# Fitting a minibinder to a corrinoid adenosyltransferase

A phenylalanine, with two arginines nearby, marks a helical site on the corrinoid adenosyltransferase of Psychrilyobacter, the target of this 65-residue minibinder.

Target: MLKINYMIEAKGVIDELNCHLGKAAAMAKIDLPEVVEEVIEIQKNNFLVSYSLNNKTKITSKNISFLENKEKKYKEIVGKFDGFILQGGSLLGAEIHIARAVNRRLFRQVTYCSATGIHVDGVIFDYLNKLSNYLFILSKYINHRLGVEEIKVYGEQ

Starting binder: MYTAEELKELGIYLAKDPNLEIVVLNKDGRELFTLSADSYEAVAEALEDGPPGLFTVAVRRKRRR

A model of the two together, with the target as the first chain:
């Protein structure tokens, strides 16, 4: 069935996302220990997303507020960003960029699940969208803390 | 009803009105979920990369709930 294929794909993409975050956490233990616990917390939340696709919804506004609070903190430290960057910098920063790309694909797969008749609460979409924003700023924060410049794409004029 | 291209082009303007939300609807017109208008890029990507006609997208005023 078409909808069962989307749920299987979504759960596979969640696993892939958590694999990248697990690698990021392992790298961070050496490179930037201060972010290890929040990355692992996100892996746990993503487990709840996978559970929520075919069970009672386990993501709440608290999971979203966690991301919002961290995002706000990191934005204050790295400052405003205008324009585009090449996804990269430090190895840890690059791994977080990969995780963000996988998360954007996850959002699409969960949307297709919902569109084909699988019930998905709106808070799941809010969480995944916020996670994308958070991972972007986290990668910038990591590069800032590690002293690695990001390559900007020139053409803003 | 909005296309992916329309969302990419007009989404910045839609996001400036805090009373607007993006509504994702199934093929029968039933609401699946809503997002703030500043999430227009994610919705546009889903429209562009997904099967044609799987869902549609509208913009409306936020409901007091």
């Amino acid at each position: 069935m078409l909808k069962i294929n989307y749920m299987i794909e979504a759960k596979g993409v969640i696993d892939e996302l958590n694999c990248h975050l697990g690698k990021a956490a392992a790298m961070a233990k050496i490179d930037l220990p201060e972010v290890v616990e929040e990355v692992i917390e996100i892996q746990k939340n993503n487990f709840l997303v996978s559970y929520s696709l075919n069970n009672k919804t386990k993501i709440t506004s608290k999971n979203i507020s966690f991301l919002e609070n961290k995002e706000k903190k990191y934005k204050e430290i790295v400052g405003k960003f205008d324009g585009f960057i090449l996804q990269g910098g430090s190895l840890l920063g690059a791994e977080i960029h990969i995780a963000r790309a996988v998360n954007r694909r996850l959002f699409r797969q969960v949307t297709y699940c919902s569109a084909t008749g699988i019930h998905v609460d709106g808070v799941i979409f809010d969480y995944l969208n916020k996670l994308s924003n958070y991972l972007f700023i986290l990668s910038k924060y990591i590069n800032h803390r590690l002293g690695v410049e990001e390559i900007k794409v020139y053409g803003e004029q | 009803m909005y296309t992916a291209e329309e969302l990419k082009e007009l989404g910045i303007y839609l996001a400036k009105d805090p009373n607007l939300e993006i509504v994702v609807l199934n093929k029968d017109g039933r609401e699946l979920f809503t997002l703030s208008a500043d999430s227009y890029e994610a919705v546009a990507e889903a429209l562009e990369d997904g099967p044609p006609g799987l869902f549609t997208v509208a913009v409306r005023r936020k409901r007091r709930r």

All structures and outcomes here are computed, with nothing measured in a laboratory. Each mutant is made from and compared with the working design, the best so far. Substitutions are always in the binder, and residues numbered above 100 are the target's.

## 1. Glu45Pro

Problem: Glu45, in the binder's second helix, forms salt bridges with the target's Arg104 and Arg108. Is Glu45Pro a predicted gain, loss or wash?

Solution: A large loss, with no reliable placement on the target. Proline removes the charge and probably distorts the helix.

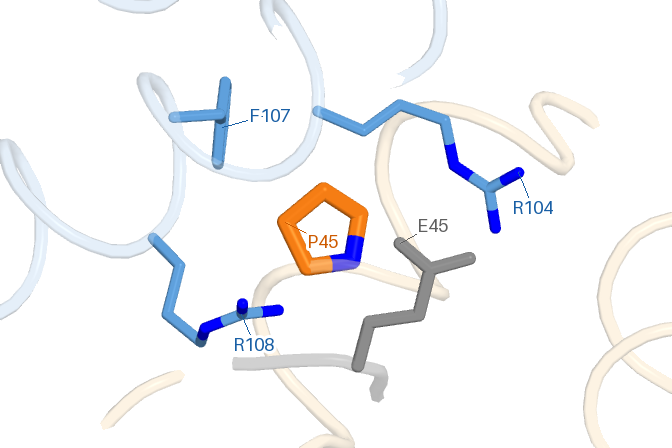
Glu45Pro, with the old side chain gray, the new one orange, and target residues Arg104, Phe107 and Arg108 blue. Each close-up shows one of several predicted models, with close polar atoms joined by dashes; a bond that most other predictions lack is treated as absent in the text.

## 2. Phe33Arg

Problem: Phe33, on the second strand, rests against Phe107, Thr111 and Phe125. Is Phe33Arg expected to bind less well?

Solution: Yes, far less well, and its docking is uncertain. This largely nonpolar patch likely resists burying a charge.

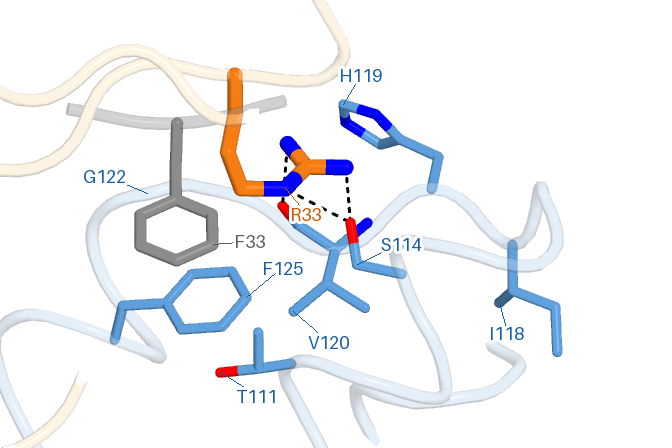
Phe33Arg near target Thr111, Ser114 and Phe125.

## 3. Phe33Tyr+Ala46Phe+Asp49Thr

Problem: Phe33 covers that patch. In the second helix, Ala46 touches Arg108 and Thr111 and hydrogen-bonds through its backbone to Tyr112, while Asp49 pairs with Arg108. Would dropping this mutant mean missing a better predicted binder?

Solution: No, it fares far worse and yields no convincing complex. Crowding at position 46 is plausible but not isolated.

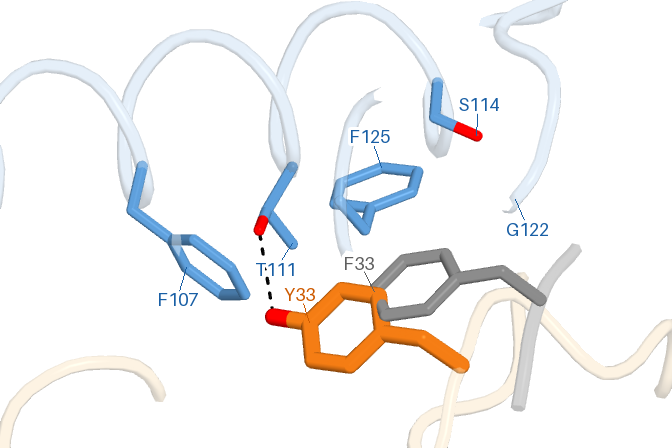
Phe33Tyr near target Phe107, Thr111 and Phe125.

## 4. Leu32Met+Val43Trp+Pro51Leu

Problem: Strand residue Leu32 meets Ser114 and Ala115, helical Val43 grazes Phe107, and loop residue Pro51 brushes the target's Tyr6. Is this mutant predicted to bind better?

Solution: No, much worse, with no dependable binding mode. Tryptophan may be too bulky, though any of the three could be responsible.

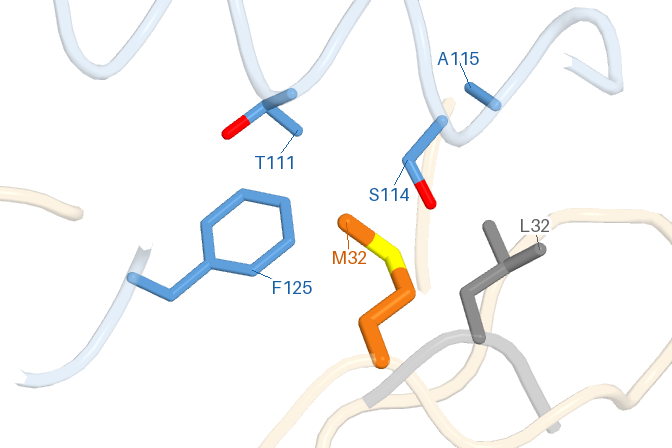
Leu32Met near target Ser114 and Ala115.

## 5. Ala46Phe+Asp49Thr+Leu54Glu

Problem: Ala46 and Asp49 meet Arg108, and loop residue Leu54 lies against Tyr112 and Ala115. Is replacing all three a computed gain, loss or wash?

Solution: A large loss, leaving the complex uncertain. Added bulk, a lost salt bridge and a charge on nonpolar surface could each contribute.

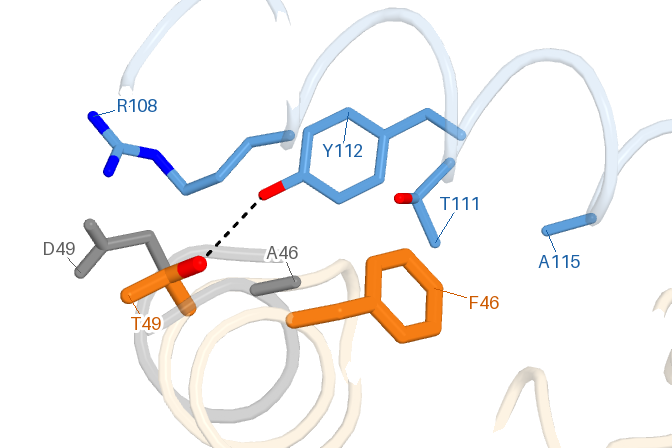
Ala46Phe+Asp49Thr near target Arg108, Thr111 and Tyr112.

## 6. Ser39Ala

Problem: Ser39, in a loop, hydrogen-bonds to Asn129. Is Ser39Ala predicted to bind less well?

Solution: No, better, and it becomes the working design. Alanine only grazes Asn129, while binder Leu35 gains contact with Asp126. Perhaps serine's hydrogen bond does not repay the cost of shedding water.

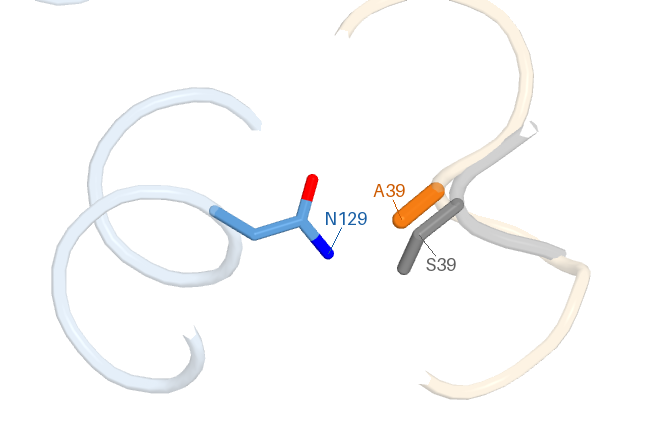
Ser39Ala near target Asn129.

## 7. Gly50Leu

Problem: The backbone of loop residue Gly50 hydrogen-bonds to Tyr112. Would skipping Gly50Leu mean missing an improvement?

Solution: No, predicted binding declines. Leucine reaches Thr111 and Tyr112, but the backbone bonds from positions 46 and 50 to Tyr112 disappear, as does binder Phe55's contact with it. Glycine probably permits a closer approach.

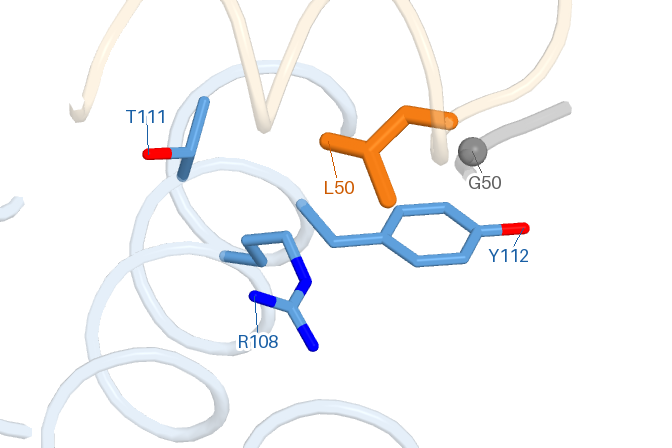
Gly50Leu near target Thr111 and Tyr112.

## 8. Leu32Lys

Problem: Leu32 sits against Ser114 and Ala115. Is Leu32Lys the better predicted binder?

Solution: No, it is far worse. Lysine merely skims Ser114 and Gly117 and leaves Ala115, suggesting that this spot prefers nonpolar cover.

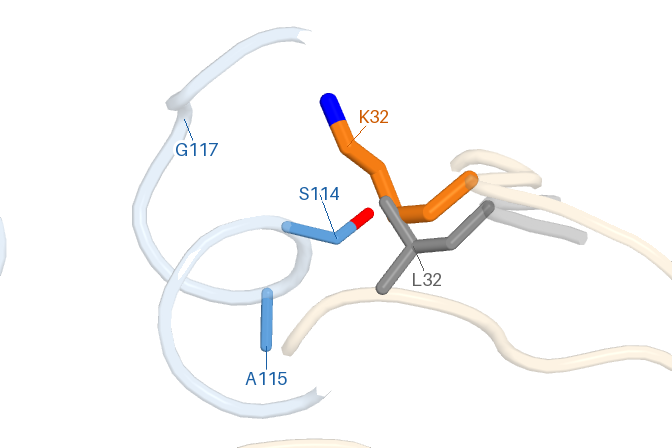
Leu32Lys near target Ser114, Ala115 and Gly117.

## 9. Ala46Val

Problem: Ala46 nestles against Arg108, its backbone bonded to Tyr112. Is Ala46Val a modelled gain, loss or wash?

Solution: A large loss. Valine touches Phe107, Arg108 and Thr111, but the backbone bond goes, and binder Phe55 leaves Thr111 and Ala115. Even modest bulk seems to displace neighbouring contacts.

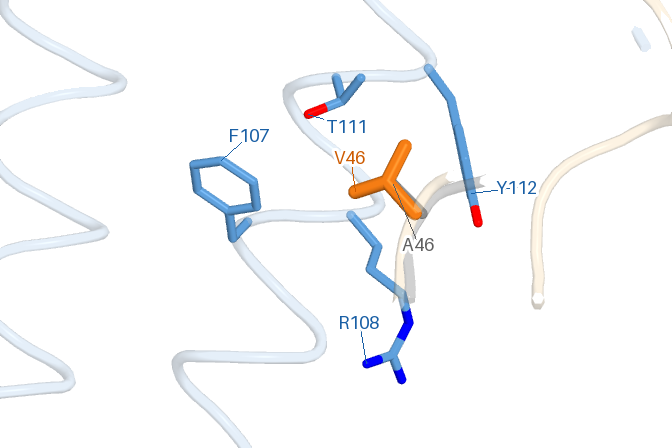
Ala46Val near target Phe107, Arg108, Thr111 and Tyr112.

## 10. Phe33Ile

Problem: In the working design, Phe33 contacts Thr111 and Phe125. Does Phe33Ile weaken predicted binding?

Solution: Yes, greatly. Isoleucine meets Gly122 and Phe125 but loses Thr111, and binder Leu35 slips off Phe107 and Asp126. A short branched chain apparently cannot replace the ring.

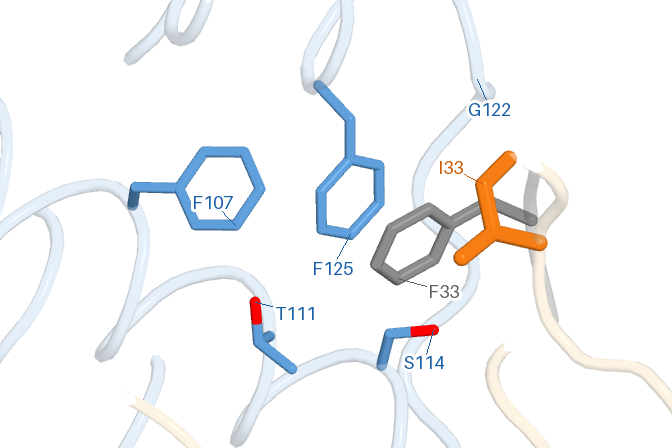
Phe33Ile near target Thr111, Gly122 and Phe125.

## 11. Glu45Lys+Ala46Ile+Asp49Tyr

Problem: Glu45, Ala46 and Asp49 all engage Arg108, and Glu45 also pairs with Arg104. Would discarding this mutant forfeit a predicted gain?

Solution: No, it is far worse and cannot be placed reliably. Both acids are gone, lysine may repel the arginines, and isoleucine may crowd position 46.

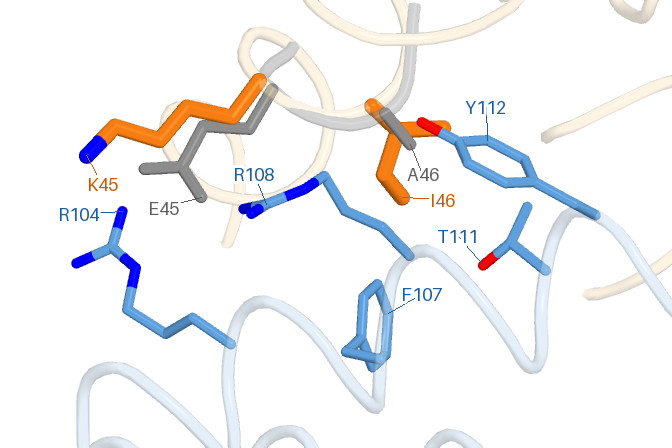
Glu45Lys+Ala46Ile near target Arg104, Arg108 and Tyr112.

## 12. Leu35Lys

Problem: Leu35, on the second strand, touches Phe107, Phe125 and Asp126. Is Leu35Lys predicted to bind better?

Solution: No, far worse, with no trustworthy docking. Burying a charge between phenylalanines probably costs more than Asp126 could repay.

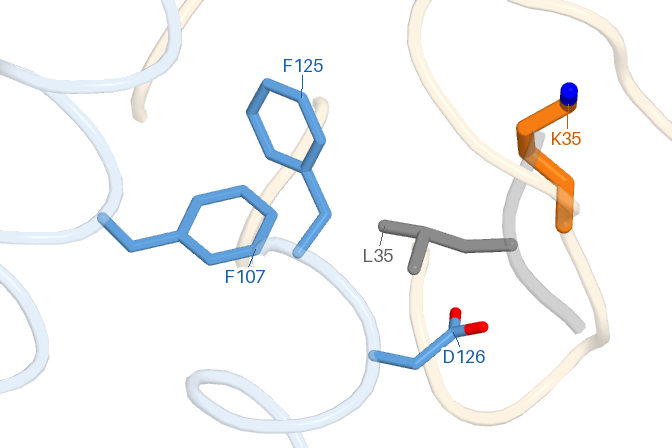
Leu35Lys near target Phe107, Phe125 and Asp126.

## 13. Leu35Ile+Ala42Leu+Glu45Asp

Problem: Leu35 and helical Ala42 touch Phe107, while Glu45 bridges both arginines. Is this mutant a predicted gain, loss or wash?

Solution: A large gain, and all three substitutions carry forward. Ile35 contacts Phe107, Phe125 and Asn129, and Leu42 spans Arg104, Phe107 and Asn129. Asp45 pairs with Arg104 and leans on Arg108, while binder Asp38 gains hydrogen bonds to Asn129 and Asn133. Fuller packing around Phe107 is a likely reason, though no substitution can be credited alone.

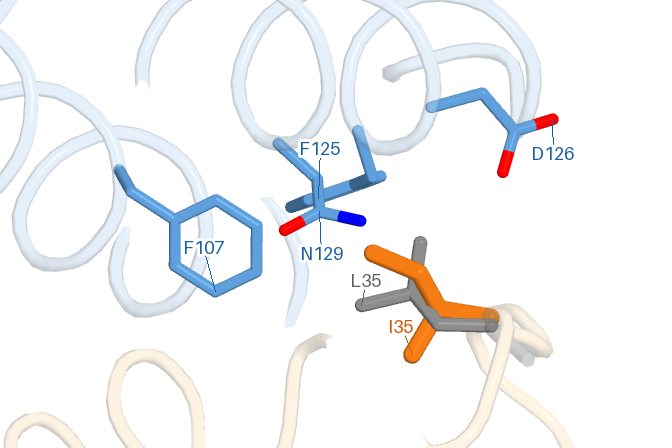
Leu35Ile near target Phe107, Phe125 and Asn129.

## 14. Ile35Tyr+Ala39Ser+Val43Leu

Problem: Ile35 meets both target phenylalanines and Asn129, Ala39 now rests on Asn129, and Val43 on Phe107. Is this mutant expected to bind less well?

Solution: Yes, far less well. Tyrosine hydrogen-bonds to Asn129, but binder Asp38 loses that partner and Phe33 loses Phe107. The larger side chains may disturb an already snug fit.

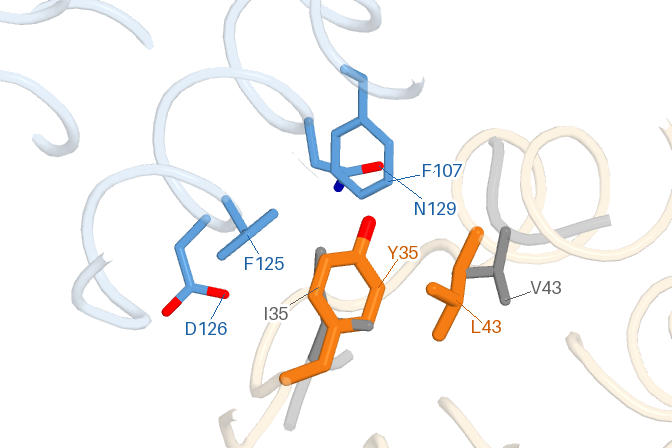
Ile35Tyr+Val43Leu near target Phe107, Phe125 and Asn129.

## 15. Val43Trp

Problem: Val43 lies against Phe107. Would omitting Val43Trp mean missing a better predicted binder?

Solution: No, it is much worse, with no credible bound arrangement. Tryptophan alone is enough to do this, probably because it lacks room.

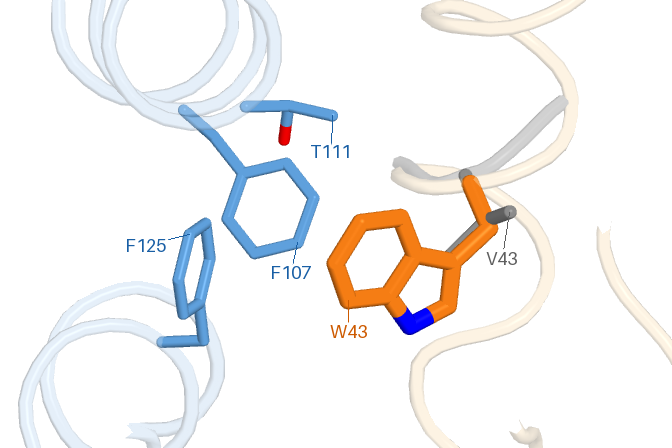
Val43Trp near target Phe107, Thr111 and Phe125.

## 16. Asp49Glu

Problem: Asp49 lies along Arg108 and forms a salt bridge with it. Is Asp49Glu predicted to bind better?

Solution: No, comparably, so Asp49 stays. Glutamate touches Arg108 without the bridge, suggesting that this pairing is dispensable.

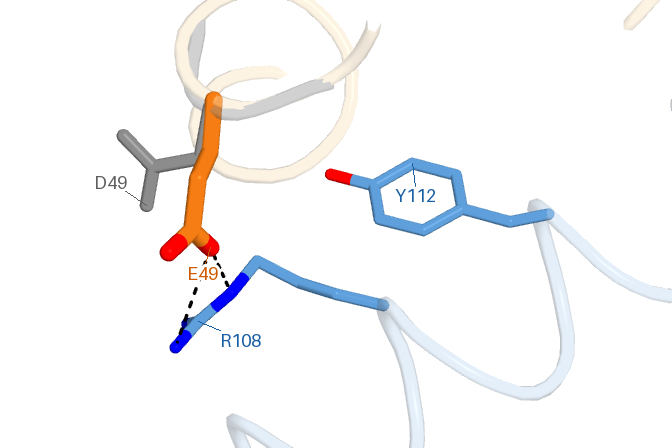
Asp49Glu near target Arg108 and Tyr112.

## 17. Leu10Glu

Problem: Leu10, in the first helix, makes no consistent target contact. Is Leu10Glu a computed gain, loss or wash?

Solution: A wash, and it is not kept. Glutamate also stays clear of the target, which likely explains the result.

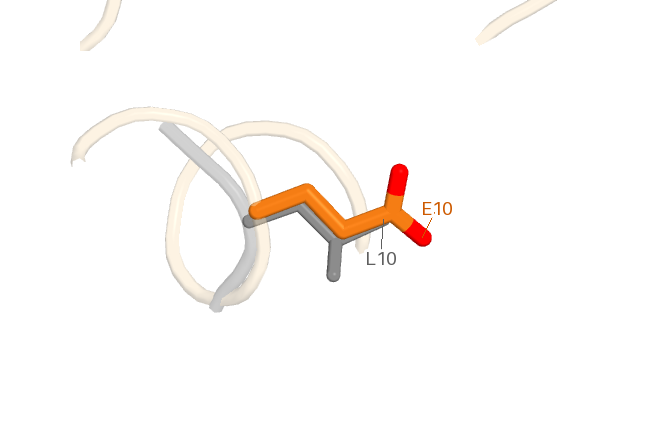
Leu10Glu, with no target residue close enough to draw.

## 18. Phe33Tyr+Leu42Ser+Asp49Thr

Problem: Phe33 and Leu42 both contact Phe107, and Asp49 pairs with Arg108. Is this mutant predicted to bind less well?

Solution: Yes, less well. Tyr33 hydrogen-bonds to Thr111 and Ser42 to Asn129, but position 42 leaves Arg104, Thr49 makes no salt bridge, and Asp38 loses its asparagine partners. The new polar contacts apparently fail to compensate. Because Phe33Tyr+Asp49Thr still docks here, Ala46Phe becomes the likelier culprit in mutant 3.

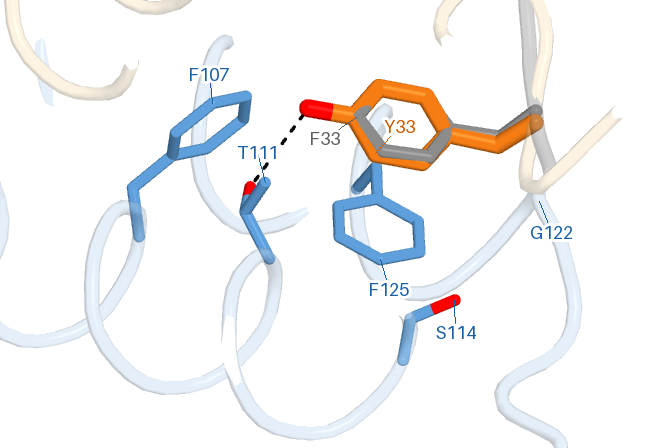
Phe33Tyr near target Phe107, Thr111 and Phe125.

## 19. Glu9Arg+Asp28Asn+Arg61Pro

Problem: Glu9 in the first helix, Asp28 in a loop and Arg61 on the third strand have no lasting target contacts. Would dropping this mutant sacrifice a predicted gain?

Solution: No, it fares about the same and is not kept, probably because the replacements also lie outside the interface.

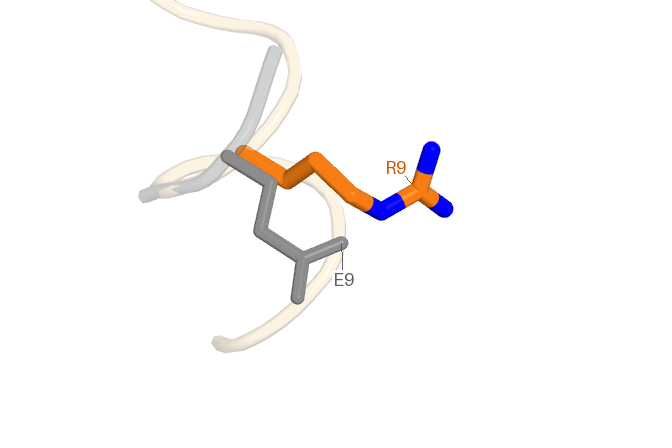
Glu9Arg, with no target residue close enough to draw.

## What the predictions favor

The best design carries Leu35Ile+Ser39Ala+Ala42Leu+Glu45Asp. Its interface is confidently modelled, and it is predicted to bind far better than the start.

Final binder: MYTAEELKELGIYLAKDPNLEIVVLNKDGRELFTISADAYELVADALEDGPPGLFTVAVRRKRRR

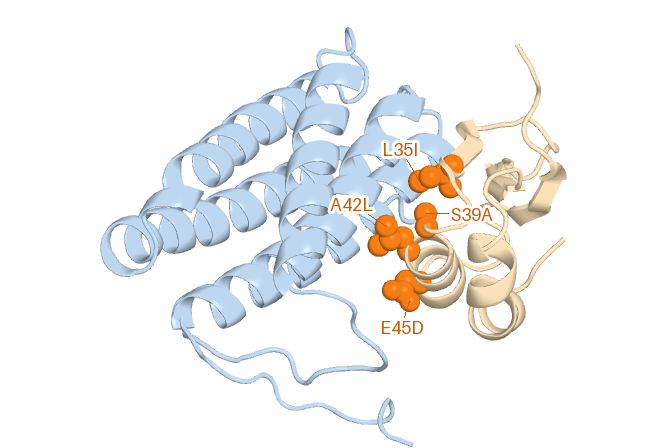
The final complex, with the target pale blue, the binder pale orange and side chains changed from the start as orange spheres.

The predictions favor a fitted nonpolar surface around the target's Phe107 and Phe125, formed by binder Phe33, Ile35, Leu42 and Val43, with Leu32 covering Ser114 and Ala115. They favor an acid at position 45 facing the arginines, although Ile35, Leu42 and Asp45 are supported only as a set. Small residues suit the close approaches: Ala39 beside Asn129, and Ala46 and Gly50 where the backbone bonds to Tyr112. Binder Asp38, Glu41, Leu54 and Phe55 add contacts but are never tested individually.

The changes to avoid are positive charges at binder positions 32, 33 and 35, loss of the ring at 33, tryptophan at 43, proline at 45, and extra bulk at 46 or 50. A new contact appears to be worth little when it displaces those already made.